Interviewer: The starting design is a 67-residue minibinder against a bacterial MmcQ-like protein.

The binder's sequence: NLSDEEIDAILQEIAATASLKEIRAILEKLKELRDRTDDPEIARLVKKAQRALWMLEKAMPFGEEDQ

The target's sequence: MDIEKLRSFCLQLPGVTEDVKWEKDLCFLIGGKMFCVTGLDQPFSASLKVTDEAFGQLTTLAGISPAPYLARYKWVLIENANSLSPEAWERYILHSYQLVKDKLPAKVKKQLNLQ

Computed backbone of the complex, before any changes:
């Protein structure tokens, strides 16, 4: 996993927008809410939302910790591309997108033509 | 004079314990101080606090912003 693979995977998901904030944060959003963020100033890392159960399990692994500022919303920071397999990266990114999308108001989901 | 790491640690502790309403109020006072001074340290603190608040607001589920 690297920034270009992450970006390519996120942007193919329905309704996703990309935003660069603070000159260094590459953010991926659905309906105005963030589901994945990576730093443009290497080395590669990414933060994403997980379930309460996955938060407890993942944060015991090397290279995975509670995300700065966002732990109260059950976000994790994954510090290395090799902390997850390529398939696990895609599975967790998709799951983060779904968790955030499912919390969007029905009006917002309809405006974005989402299910 | 605090380092970026020390400022980040303080902001992370505030983010863990304070409400978003409290964090917004603190940021508004820091902006007022920035507007009255040419101090680059205050401008740096405002920028870091703005980033922290933005991240919190974008990660917060809809309906919780009134907390």

How does the binder sit?

Designer: Every structure and outcome here is a computed prediction, with no assay behind it. The binder's third helix supplies most of the interface, running past target W22, M34 and L70. Its first helix lies against target Y69, and its tail reaches target Y73, K33 and P105.

Interviewer: The first mutant combines R51A, M55V, A59D and M60F. Binder R51 touches target W22 and pairs with D25, while M55 meets target M34, A59 meets L70, Y73 and W75, and M60 meets K33 and Y73. What happens?

Designer: The modelled interface deteriorates sharply, and no reliable placement emerges. Putting a charge among the hydrophobic neighbours of A59 is a plausible cause, as is removing the salt bridge, but their effects cannot be separated.

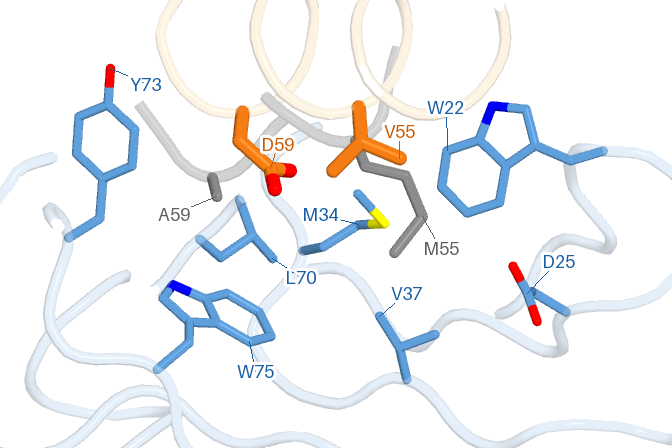
M55V and A59D near target M34, L70, Y73 and W75, with old side chains gray, new ones orange and target residues blue. The close-ups each come from a single predicted structure, whose polar contacts are dashed; only those that persist from model to model count as bonds in the text.

Interviewer: What about M60A alone? That methionine rests on target Y73, and its backbone hydrogen-bonds to target K33.

Designer: The modelled interface improves, making this the current lead. Alanine keeps both contacts, while binder L56 and E64 now reach Y73, the latter with a hydrogen bond. The smaller side chain probably lets its neighbours close around the tyrosine.

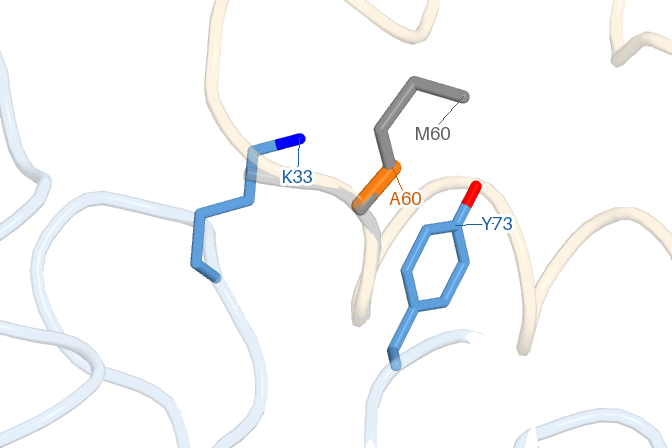
M60A beside target K33 and Y73.

Interviewer: Next come I23P and R51K. Binder I23, in the second helix, grazes target R72, and R51 lies against target W22 and D25, near the like-charged K24.

Designer: There is a large deterioration in the modelled interface. Lysine preserves the W22 contact and the D25 salt bridge, but target Y73 loses its L56 contact and E64 hydrogen bond. Proline makes no lasting contact and lacks the backbone hydrogen that helices use, so it may distort the binder.

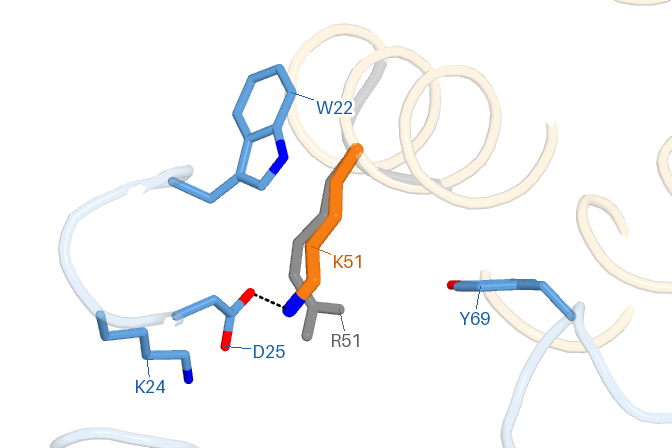
R51K with target W22, K24 and D25.

Interviewer: Binder L56 sits against target L70 and Y73. How does L56W fare?

Designer: The modelled interface deteriorates badly. Tryptophan touches target Y69 and Y73 and hydrogen-bonds to the Y69 backbone, but binder A15 leaves Y69, A59 leaves L70, and E64 loses its hydrogen bond. The bulky ring seems to wedge the surfaces apart.

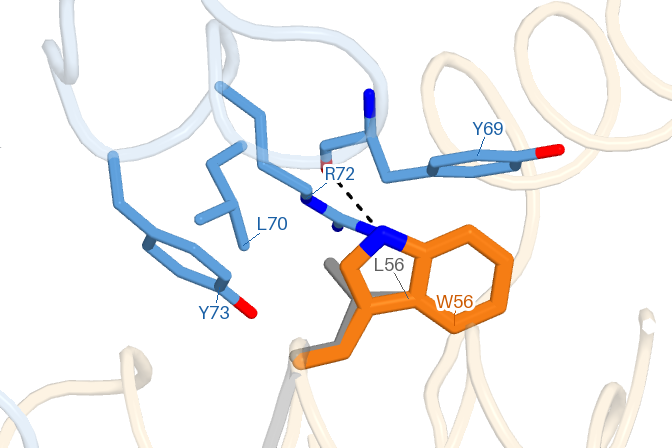
L56W among target Y69, L70, R72 and Y73.

Interviewer: And L56F with A59S? That is the same leucine, plus the alanine facing target L70 and W75.

Designer: Together they make the modelled interface deteriorate greatly. Phenylalanine lies on target R72 and Y73, serine keeps only W75, and neither holds L70. A rigid ring may fit poorly, or a hydroxyl may be unwelcome on that greasy patch.

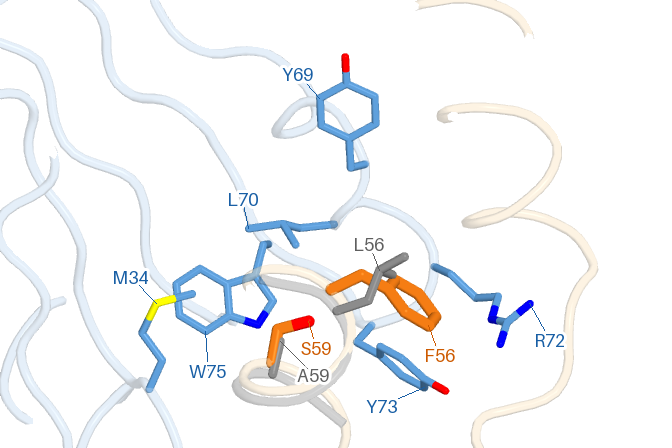
L56F and A59S near target L70, R72, Y73 and W75.

Interviewer: What does I23A do, given that the isoleucine only brushes target R72?

Designer: The modelled interface is essentially unchanged, and the lead keeps isoleucine. Alanine has no persistent target contact, so the larger side chain looks dispensable. If I23P did the earlier damage, it probably acted through the backbone.

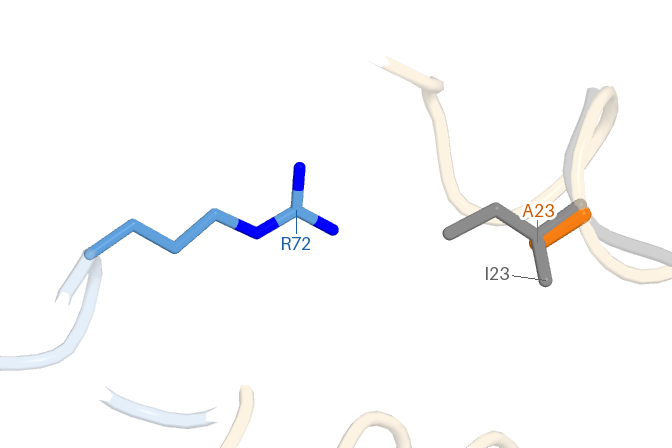
I23A near target R72.

Interviewer: Binder M55 touches target D25 and M34. What comes of M55L?

Designer: The modelled interface holds level, so the change is not kept. Leucine retains M34 and gives up D25, while binder K58 also settles against M34. A hydrophobic side chain of similar size apparently serves equally well.

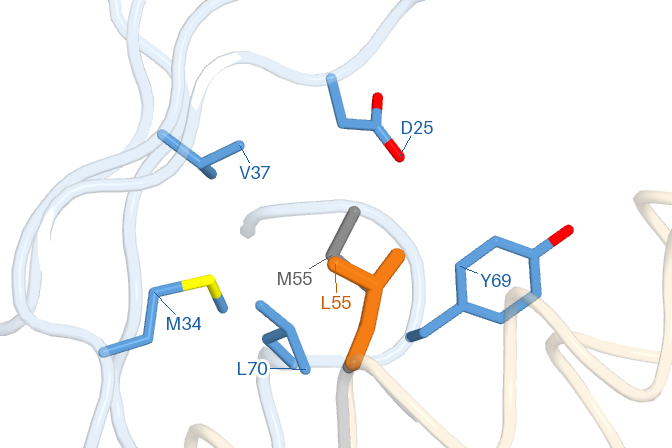
M55L with target D25 and M34.

Interviewer: Now take Q12M, R51V, L56D and K58N. Binder Q12 touches target P68 and Y69, R51 meets W22 and D25, L56 meets L70 and Y73, and K58 bonds backbone to backbone with M34.

Designer: The modelled interface deteriorates severely, leaving no dependable arrangement to inspect. Burying aspartate where leucine sat is likely costly, and valine cannot form a salt bridge, though any of these changes could contribute.

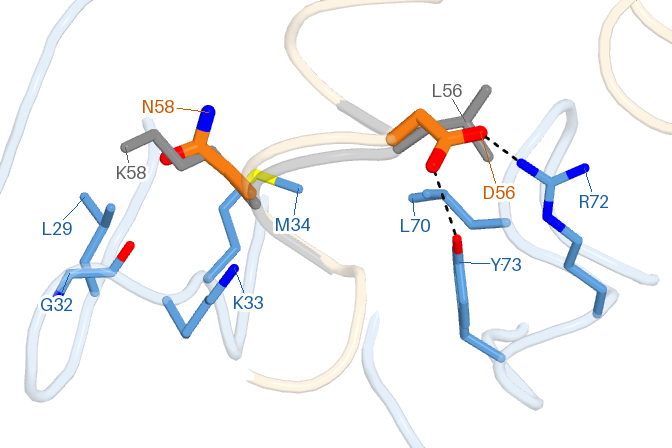
L56D and K58N near target K33, M34, L70 and Y73.

Interviewer: How about D8E with E41T? Binder D8 hydrogen-bonds to target Y69, while E41 has no regular partner on the target.

Designer: With this pair the modelled interface improves, and both join M60A in the current lead. Glutamate keeps the hydrogen bond and also leans on Y69, although binder L11 loses touch with that residue. The extra reach may help, but so might an indirect effect of T41, which stays clear of the target.

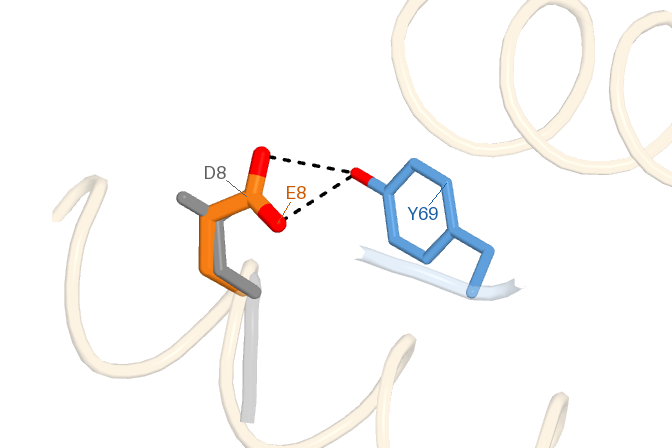
D8E beside target Y69.

Interviewer: Another mutant carries E8D, L45M, L56M and F62Y. Binder E8 holds target Y69, L45 has no stable target contact, L56 touches target Y69, L70 and Y73, and F62 covers target K33, L104 and P105.

Designer: There is no real shift in the modelled interface, and the lead stands. Tyrosine keeps the phenylalanine's contacts and adds a hydrogen bond to the backbone of target G31. Binder M56 retains Y69 and L70, but D8 only skims Y69 and E64 leaves Y73. Gains and losses may cancel.

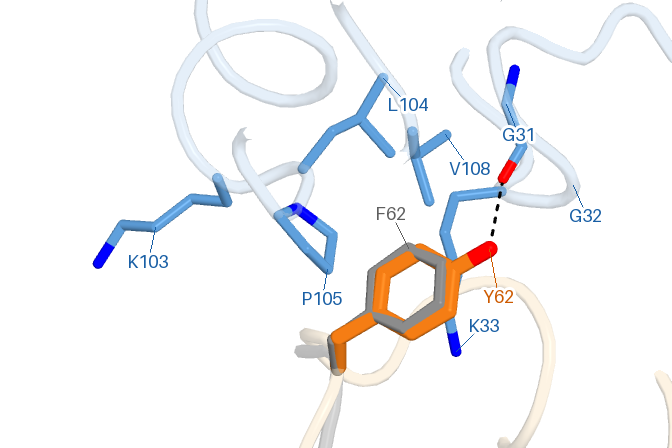
F62Y with target G31, K33, L104 and P105.

Interviewer: What of A18Q, A52S, W54M and P61I? Binder A18 bonds through its backbone to target R72, A52 touches Y69, W54 spans K21, W22 and C27, and P61 rests on Y73.

Designer: The modelled interface deteriorates steeply, and the binder's position becomes uncertain. Losing the broad tryptophan surface could explain it, as could crowding at either alanine or loosening the tail by removing proline.

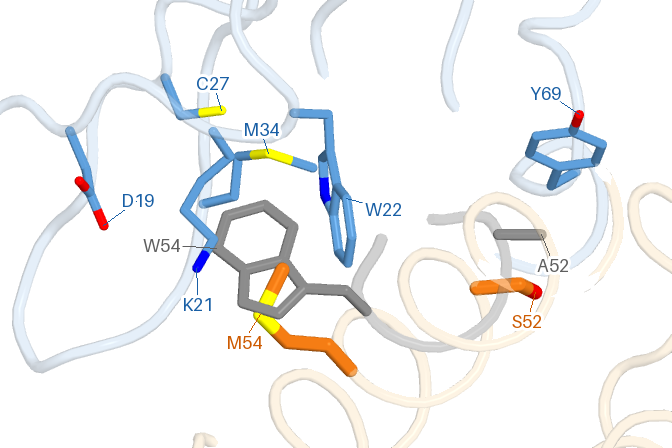
W54M and A52S, with the mutant laid onto the earlier design's pose, near target K21, W22, C27 and Y69.

Interviewer: Then there are L20F, W54I, K58L and E65I. Besides that tryptophan, these replace binder L20, which skims target R72 and Y73, K58 with its backbone bond to M34, and E65, which pairs with K33.

Designer: Here too the modelled interface deteriorates heavily. Binder I54 reaches only target W22, and I65 gives up the salt bridge. F20 remains peripheral and L58 keeps the backbone bond, so I suspect positions 54 and 65 most.

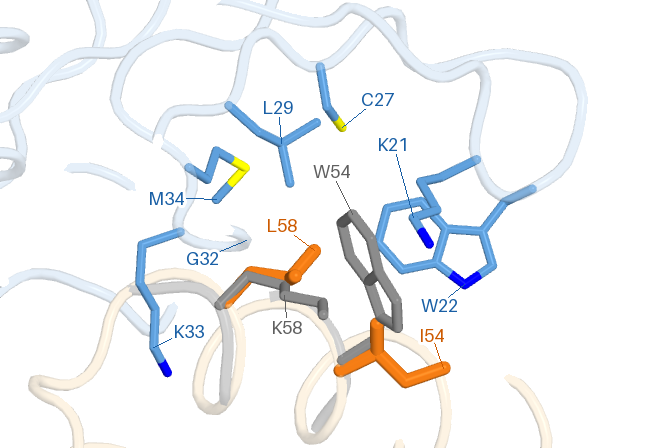
K58L and W54I near target K21, W22, C27 and M34.

Interviewer: Consider R51W, F62M, E64Q and E65I. Binder R51 and E65 form salt bridges to target D25 and K33, F62 lies on K33, L104 and P105, and E64 hydrogen-bonds to Y73.

Designer: The modelled interface deteriorates by a wide margin. Binder W51 contacts target W22, D25 and Y69, but W54 loses W22, suggesting that the rings compete. The salt bridges disappear, M62 misses L104, and Q64 hardly reaches Y73. No single loss can take the blame.

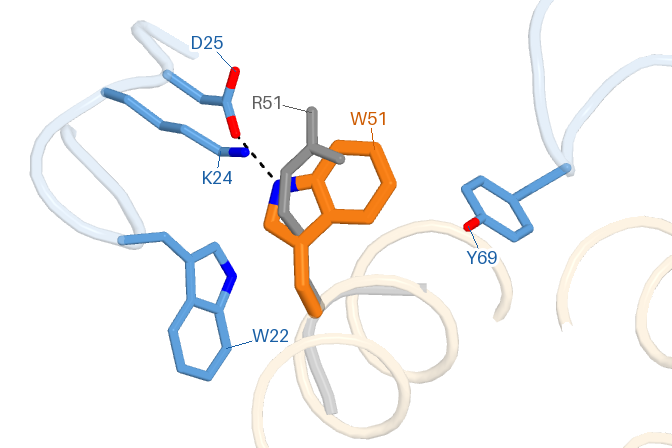
R51W among target W22, K24, D25 and Y69.

Interviewer: What happens with L20A and L56M? Binder L20 is at the fringe of target R72 and Y73, and L56 touches Y69, L70 and Y73.

Designer: The modelled interface stays about the same, so neither is adopted. Methionine keeps the leucine's partners and adds R72, while A20 remains marginal and E64 lets go of Y73. A flexible chain seems easier to accommodate at 56 than an aromatic ring.

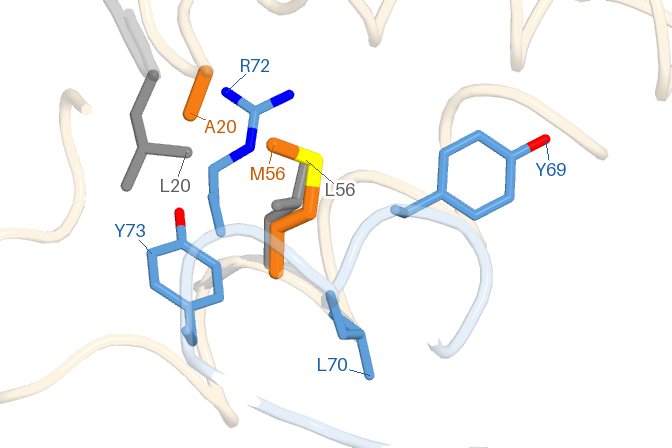
L56M and L20A with target Y69, L70, R72 and Y73.

Interviewer: And E8Y, Q12E, Q50M and R51K? Binder E8 and Q12 both hydrogen-bond to target Y69, while Q50 and R51 both touch target W22.

Designer: This leaves the modelled interface roughly where it is, and the lead carries on. Binder Y8 lies against target P68 and Y69, E12 keeps the bond to the Y69 backbone, and M50 and K51 stay on W22. Lysine also pairs with D25. Its tolerance here points toward proline as the trouble in the I23P and R51K mutant.

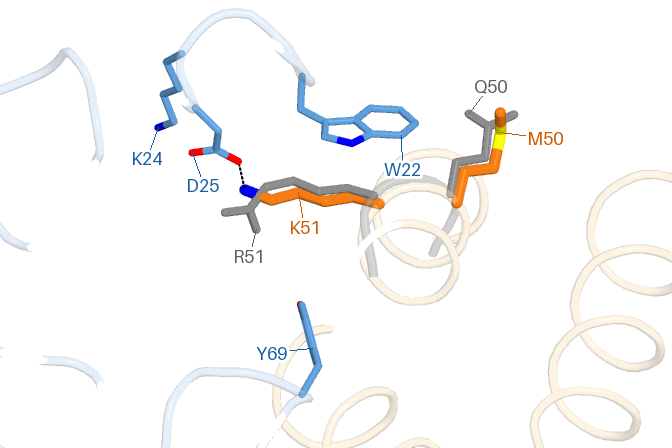
R51K and Q50M near target W22, K24 and D25.

Interviewer: Binder A18, in a loop, makes a backbone hydrogen bond to target R72. What does A18N do?

Designer: The modelled interface deteriorates, so alanine stays. The R72 bond survives and binder T17 gains contact with target Y69, but E8 and Q12 lose their hydrogen bonds to Y69, and Q12 leaves P68. Asparagine may reshape the loop and shift the first helix.

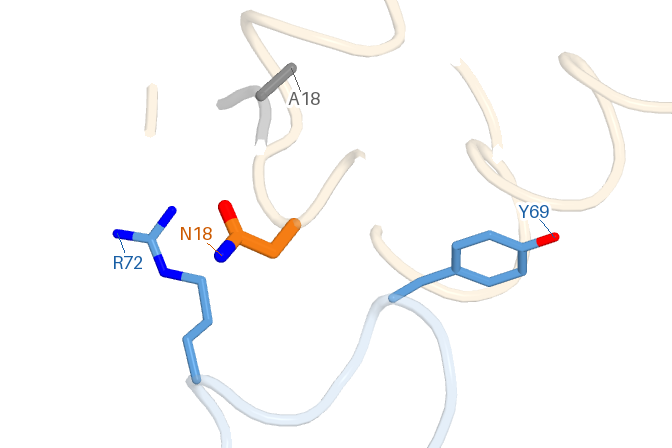
A18N, with the old binder laid onto the new pose, near target Y69 and R72.

Interviewer: How about N1G, M55L, L56M and F62P? Binder N1 has no settled target contact, M55 touches target D25 and M34, L56 meets Y69, L70 and Y73, and F62 meets K33, L104 and P105.

Designer: The modelled interface improves, and this mutant becomes the current lead. Binder L55 holds M34, M56 lies on Y69, L70 and R72, and P62 touches K33, K103 and P105. G1 stays free, while E8 and Q12 lose their hydrogen bonds to Y69, so contacts alone do not explain the gain. Since M55L alone and the earlier mutants containing L56M are neutral, proline may be stiffening the tail usefully, but nothing isolates it.

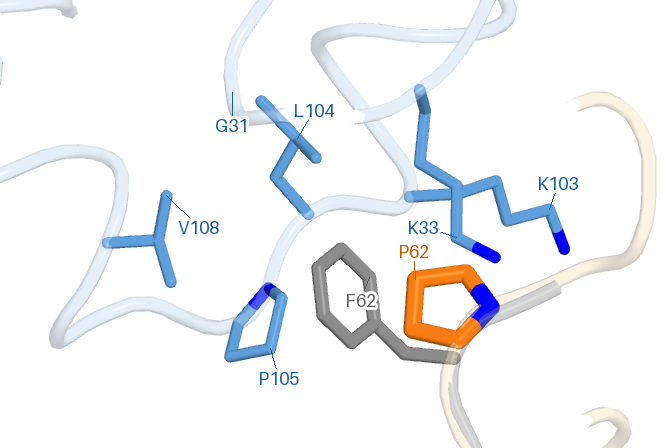
F62P with target K33, K103, L104 and P105.

Interviewer: Which design comes out best overall?

Designer: That one, carrying N1G, D8E, E41T, M55L, L56M, M60A and F62P. Its modelled interface is greatly improved over the start, and its placement is predicted with confidence.

Its sequence: GLSDEEIEAILQEIAATASLKEIRAILEKLKELRDRTDDPTIARLVKKAQRALWLMEKAAPPGEEDQ

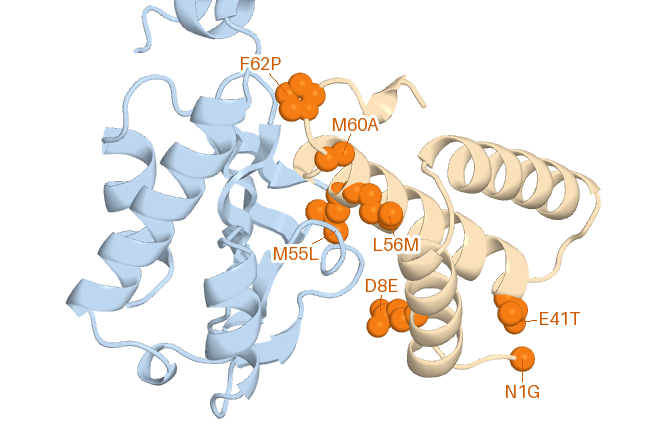
The whole final complex, with the target pale blue, the binder pale orange and side chains that differ from the start as orange spheres.

Interviewer: So what does this target want from a binder?

Designer: The predictions favor a third helix with closely fitted hydrophobic side chains. That means tryptophan at 54 across target K21, W22 and C27, leucine or methionine at 55 and 56 against target M34, Y69 and L70, and alanine at 59 against target L70 and W75. They also favor arginine or lysine at 51 for target D25, and glutamate at 65 for target K33. The cases for 51, 54, 59 and 65 rest on mutants with several changes.

Around that core, they favor alanine at 18 and 60, where the backbone does the hydrogen bonding, a first helix lying along target Y69, and a tail that wraps target Y73 and offers proline or an aromatic ring at 62 to target P105. They disfavor aromatic bulk at 56 and, less certainly, tryptophan at 51, aspartate at 56, polar residues at 59 and proline in the second helix.